The target is a ferredoxin from TACK group archaea, possibly a single domain of it: MAISVDIKACSGCGTCELVCALKHFGVHNPRKSAIRIMPPTSDRPWNVPVVCRQCAKPKCAEECPVNAIYKAEGGVVLVDQESCIGCRACAEACPFGAIFFHPEVLSPIKCDLCGGEPECVKWCPTGALSLKNPLALGDEARQRTARAMTGVLR

The starting binder is a nanobody, numbered sequentially along its chain: QVQLVESGGGLVQAGGSLRLSCAASGSFRSINSMGWYRQAPGKQRELVAVIKDNGSTYYADSVEGRSTISSDNAKNTVYLQLSSLKPEDTAVYYCNALVELLEHPGYRPRYWGQGTQVTVSS

Predicted complex (target, then binder):
Amino acid sequence: MAISVDIKACSGCGTCELVCALKHFGVHNPRKSAIRIMPPTSDRPWNVPVVCRQCAKPKCAEECPVNAIYKAEGGVVLVDQESCIGCRACAEACPFGAIFFHPEVLSPIKCDLCGGEPECVKWCPTGALSLKNPLALGDEARQRTARAMTGVLR
Amino acid sequence: QVQLVESGGGLVQAGGSLRLSCAASGSFRSINSMGWYRQAPGKQRELVAVIKDNGSTYYADSVEGRSTISSDNAKNTVYLQLSSLKPEDTAVYYCNALVELLEHPGYRPRYWGQGTQVTVSS
Repeated sequence: MAISVDIKACSGCGTCELVCALKHFGVHNPRKSAIRIMPPTSDRPWNVPVVCRQCAKPKCAEECPVNAIYKAEGGVVLVDQESCIGCRACAEACPFGAIFFHPEVLSPIKCDLCGGEPECVKWCPTGALSLKNPLALGDEARQRTARAMTGVLR
Repeated sequence: QVQLVESGGGLVQAGGSLRLSCAASGSFRSINSMGWYRQAPGKQRELVAVIKDNGSTYYADSVEGRSTISSDNAKNTVYLQLSSLKPEDTAVYYCNALVELLEHPGYRPRYWGQGTQVTVSS
């Protein structure tokens, strides 16, 4: 399972950042959130929620020098905070930039799916976020590409 | 199921050496990495050393230069050689491993052993 993002539905409201930080750290600080909204730029005029994709072969786990990151039964990628040394190699290894750090937190801030009931999905007002099987995510991307190439909306 | 069994702990005099062993048993495809942690009375558990399946090693500063982690892949066993032991090395030493299961390819759950006591007397 992983958080699926429908970029076209995201309003950029930031509710997901606040509820995520509240769930995991008890604060409304979006800089302690495991999901981050990348705001529009002149070259990219839409919001992009960035969150861990729960990879089948997670680069973050492969590059962890101390075995602190692992893929648990059920498919979620977890961080053992007792083992973590704070080296940040995992953030450099993530191809999606979905691992964050905060000066007050030694270990990486990364989505753990909230134990299967993600607060960000629950509170997203537009339905841009959903909990889906990672294998289905690739198929959805391929279908979107195919539709775009055929001009079906025209 | 996967089990990790530590051995080789005991009482040793300061300046001495000790070799800890951790053997993995049970039903699994492969061991991705193994490591050693320790917990002294009244302290938090701390990392000692890790060896990954590609041969890479990591050592905590507290044991660098006095320890060697190695593996025997045929026996699914990892060893921690500690030398120049000090009373502050007294702790329960725990083995841990990331193990790829036969029934769930790609899953690499983490397993811990029960621990072995190392006591260093002055």

All structures and changes in binding described here are a model's predictions, not laboratory measurements.

Q: How does the binder respond to K52→R in CDR2 with H104→Y in CDR3?

A: The pair is predicted to be harmful. In the baseline, K52 hydrogen-bonds to the backbone of the target's E62, while H104 only grazes the target's E73. The variant has no reliable binding pose. Arginine keeps the charge but has a broader tip that may not suit that spot, though either change could be responsible.

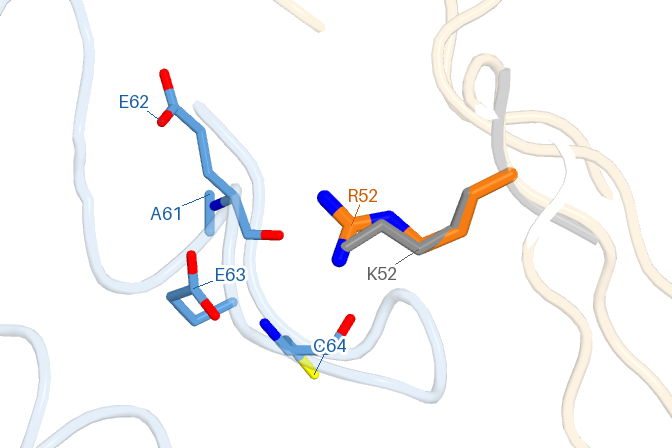
K52→R overlaid on the earlier pose near target residues E62 and C64, with the old side chain gray, the new one orange and the target blue. The close-ups each come from a single predicted structure, whose polar contacts are dashed; a bond that most other predictions lack is treated as absent in the text.

Q: What does L98→Y do in CDR3?

A: It ranks lower. The binder's L98 rests against N67 and Y70 of the target, and with tyrosine there the model cannot place the binder with confidence. A compact aliphatic side chain probably fits this space better than a long, rigid ring.

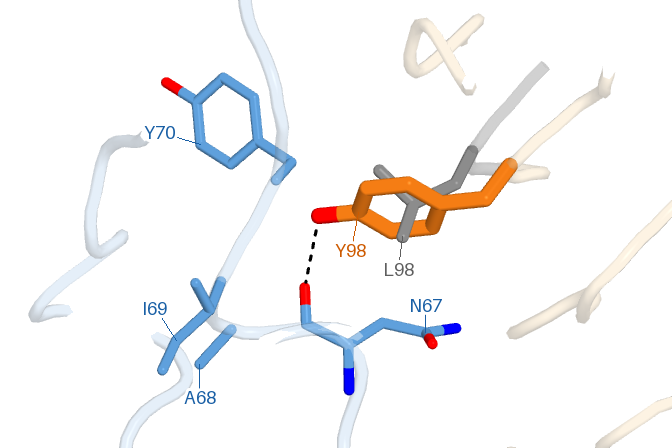
L98→Y beside target residues N67 and Y70.

Q: And R110→Y, further along CDR3?

A: Predicted affinity decreases. R110 donates a hydrogen bond to the backbone of the target's N67 and lies against N67 and Y70. No dependable pose emerges with tyrosine, which offers bulk but presumably cannot reproduce arginine's flexible reach and charged tip.

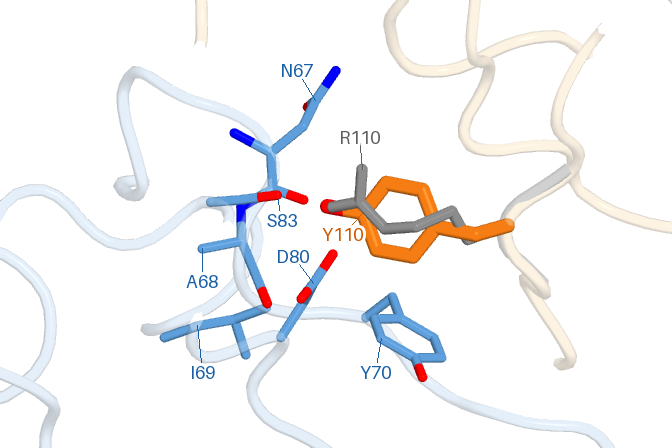
R110→Y overlaid on the earlier pose, with target residues N67, Y70, D80 and S83.

Q: What happens with M34→Y in CDR1 plus R110→A?

A: By the model, this variant is less likely to bind, and its pose is uncertain. M34 hardly reaches the target's N67, whereas alanine strips away the side chain that R110 uses against N67 and Y70. That loss is a plausible cause, in keeping with the previous trial, but M34→Y may also contribute.

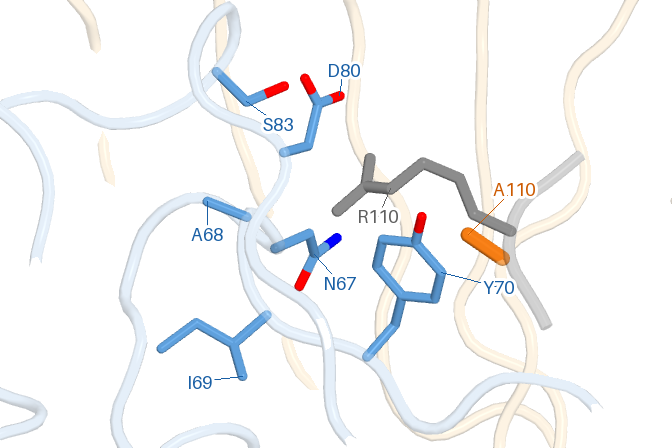
R110→A with target residues N67, Y70, D80 and S83.

Q: How do Y58→L in CDR2 and G106→F in CDR3 fare together?

A: They are predicted to be damaging. The binder's Y58 covers a hydrophobic patch formed by the target's P65, V66 and I85, and G106 just brushes its A56 and K71. The variant's pose is unresolved. Leucine may cover too little of the patch, or phenylalanine may restrict a loop that needs glycine's flexibility.

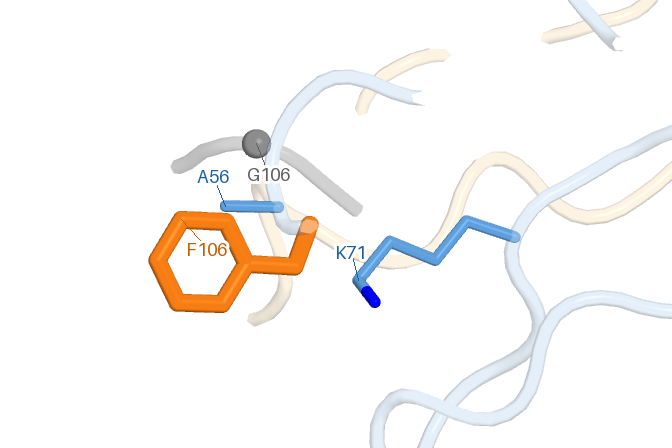
G106→F overlaid on the earlier pose near target residues A56 and K71.

Q: What about S33→Y in CDR1 with V50→L in CDR2?

A: The design ranks lower. S33 hydrogen-bonds to the target's N67, and V50 sits against the neighbouring V66. Both replacements are larger, so crowding at this target loop is possible, but the model gives no trustworthy pose in which to check.

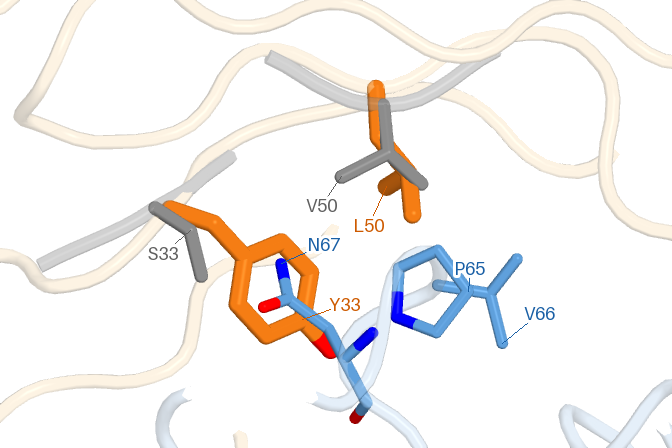
S33→Y and V50→L overlaid on the earlier pose by target residues P65, V66 and N67.

Q: What follows from Y107→H and R108→Y, neighbours in CDR3?

A: Predicted affinity increases, and this becomes the baseline. Y107 lay across the target's K71, E73, G74 and G75. H107 still touches K71 and G75 and adds a hydrogen bond to the E73 backbone. Y108 preserves the backbone-to-backbone hydrogen bond that R108 made with K71.

Elsewhere, the binder's V50 now meets N67, K52 bonds to the C64 backbone, and R110 bonds to S83. The smaller, polar histidine may help the interface settle, though the two changes share the credit.

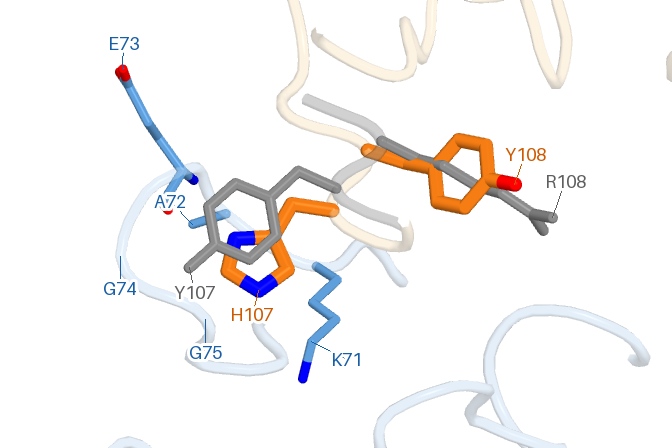
Y107→H and R108→Y along target residues K71 to G75.

Q: Where does L101→H in CDR3 leave the design?

A: It ranks below the new baseline. Leucine and histidine both lean on the target's E73, and histidine gains no hydrogen bond there. The binder's V50 loses touch with N67, but the contacts offer no clear explanation.

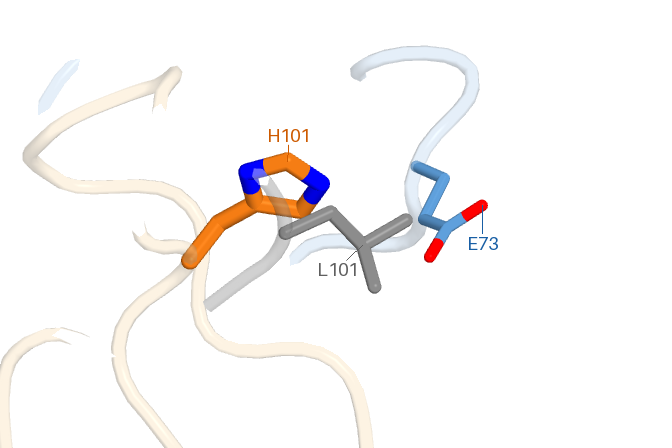
L101→H next to target residue E73.

Q: What is the effect of S33→P in CDR1 with L98→D in CDR3?

A: The combination is predicted to be very harmful, and it leaves no credible pose. Proline lacks the hydroxyl that S33 offers the target's N67. Aspartate puts a charge where L98 made nonpolar contact with N67 and Y70, and burying a charge is costly. Either could account for the drop.

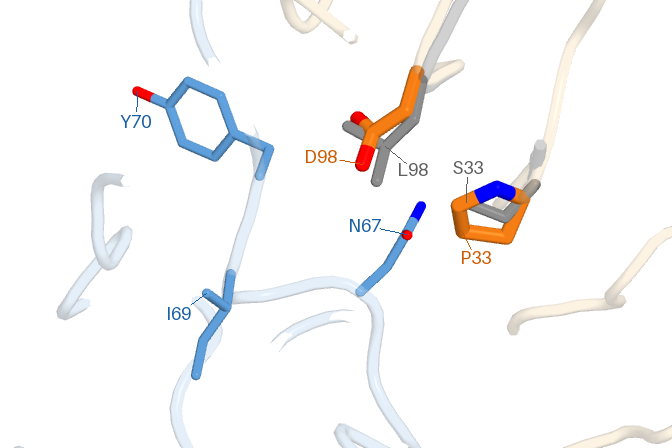
S33→P and L98→D overlaid on the earlier pose near target residues N67 and Y70.

Q: How does the model judge M34→N in CDR1 with Y58→W in CDR2?

A: The design ranks far higher, and both changes join the baseline. N34, like methionine, makes only glancing contact with the target's N67. W58 lies on V66 and I85, giving up tyrosine's contact with P65. Its broad ring plausibly suits these hydrophobic side chains, although neither change is tested alone.

In CDR3, H107 now presses on the target's E73 and Y108 on its Y70. The gain comes despite losing hydrogen bonds from the binder's Y37 to the V66 backbone and from R110 to S83.

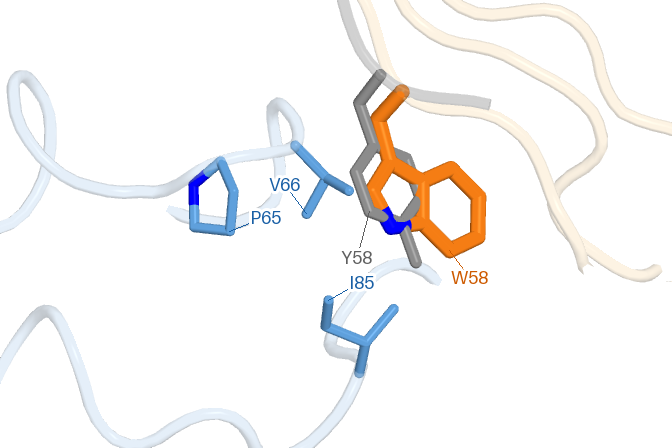
Y58→W with target residues P65, V66 and I85.

Q: What comes of L98→M with Y108→R, both in CDR3?

A: Predicted affinity decreases sharply, and the pose becomes unreliable. L98 and Y108 both contact the target's Y70, with L98 also against N67 and Y108 against K71. Exchanging both for long, flexible side chains may loosen the packing around Y70. Arginine occupied position 108 in the starting design, so it is not incompatible in itself, and the blame cannot be divided.

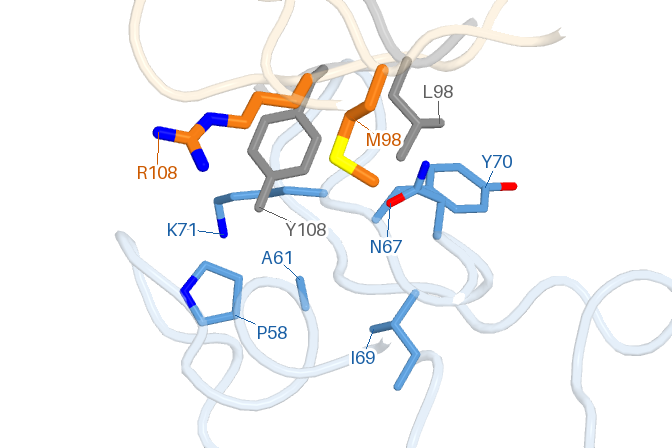
L98→M and Y108→R around target residues N67, Y70 and K71.

Q: What about Y108→V alone?

A: This change is predicted to be damaging. V108 keeps the backbone hydrogen bond with the target's K71 but loses the ring's packing against Y70 and K71. Hydrogen bonds from the binder's Y37 and N96 to N67 also disappear. Valine appears too short to supply the side-chain contact that tyrosine adds.

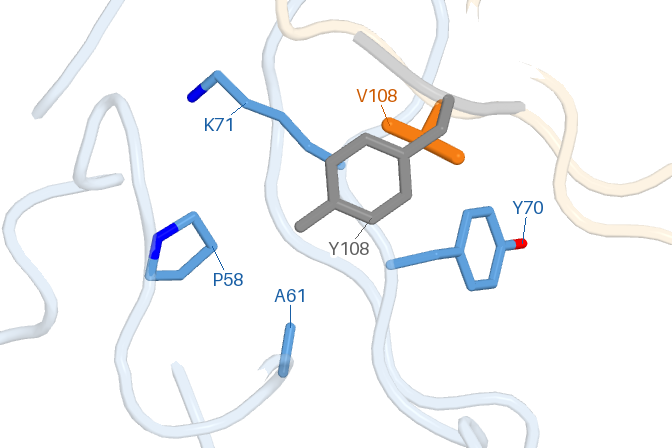
Y108→V beside target residues Y70 and K71.

Q: How does P109→R in CDR3 turn out?

A: It is predicted to be advantageous and is carried into the baseline. Proline simply rested against the target's E73, whereas arginine forms a salt bridge with it. Pairing that acidic loop residue with a positive charge is the likely benefit.

Contacts around the target's N67 also rearrange. The binder's N32 and K52 gain hydrogen bonds to it and S33 nestles against it, while Y37, N96 and V50 let go.

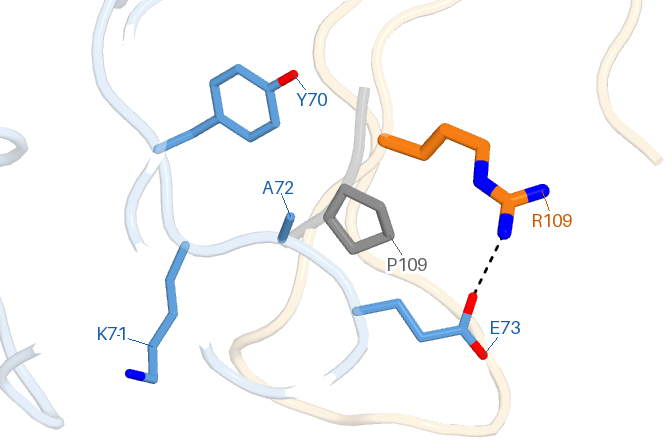
P109→R with target residues Y70 to E73.

Q: What does H104→K do in the same loop?

A: It is predicted to be harmless, ranking about level, so the baseline keeps histidine. By now H104 both touches and hydrogen-bonds to the target's E73. Lysine bonds to the E73 backbone instead and forms no salt bridge, so one polar contact seems to stand in for another.

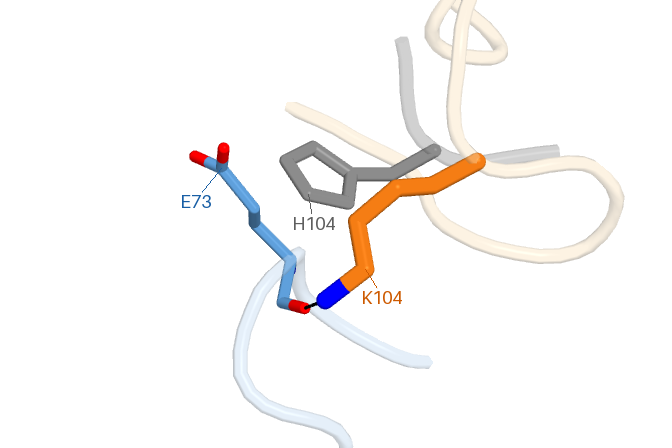
H104→K next to target residue E73.

Q: What results from V50→R in CDR2 with H104→D in CDR3?

A: By the model, the variant is much less likely to bind. R50 keeps contact with the target's V66, reaches N67 and hydrogen-bonds to the P65 backbone. However, S33 and K52 lose their bonds to N67, and K52 its bond to the C64 backbone, suggesting that the bulky arginine displaces its neighbours.

D104 loses histidine's hydrogen bond and only skims E73 and G74, perhaps repelled by the like charge of E73. R110 gains contact with the target's Y70, which does not compensate. Both changes may contribute to the drop.

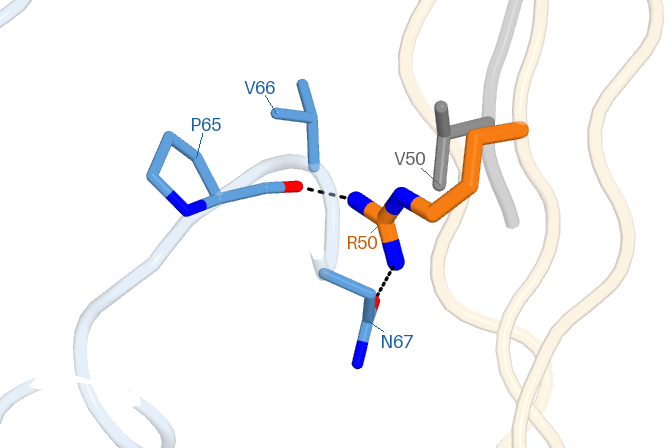
V50→R against target residues P65, V66 and N67.

The best design carries M34→N, Y58→W, Y107→H, R108→Y and P109→R, ranks far above the start, and has a confidently predicted interface: QVQLVESGGGLVQAGGSLRLSCAASGSFRSINSNGWYRQAPGKQRELVAVIKDNGSTWYADSVEGRSTISSDNAKNTVYLQLSSLKPEDTAVYYCNALVELLEHPGHYRRYWGQGTQVTVSS

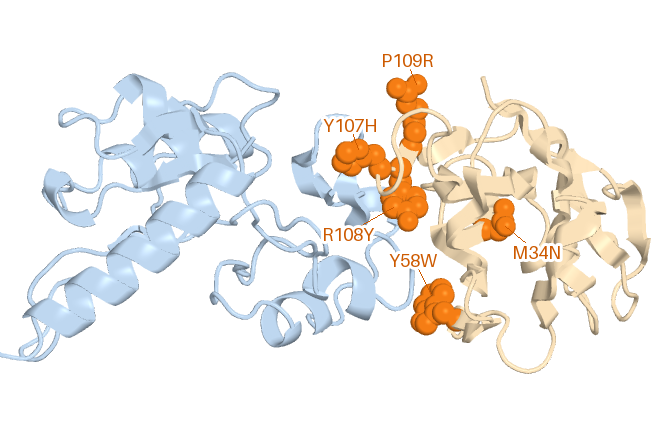
The whole final complex, with the target pale blue, the binder pale orange and the side chains that differ from the start as orange spheres.

At the target's V66 and I85, the predictions favor hydrophobic cover: a broad aromatic at binder position 58, with L47 and a small V50 against V66. The target's N67 is served by hydrogen bonds from N32, S33, K52 and R110. Along its Y70–K71 strand, the favored arrangement is leucine at 98, histidine at 107, and tyrosine at 108, which combines ring packing with a backbone hydrogen bond.

The target's acidic residues pair with binder arginines in the model: E73 with R109, D80 with R110, and E82 with the framework's R45. Framework residues W112 and Y37 add packing on E82 and a hydrogen bond to S83, though the framework contacts are never varied. Near E73, leucine is preferred to histidine at 101, while 104 accepts histidine or lysine.

The predictions argue against replacing L98 or R110 and against shrinking Y108. Less certainly, because the evidence comes from paired changes, they also discourage extra bulk at 33 and 50 and negative charge at 98 or 104.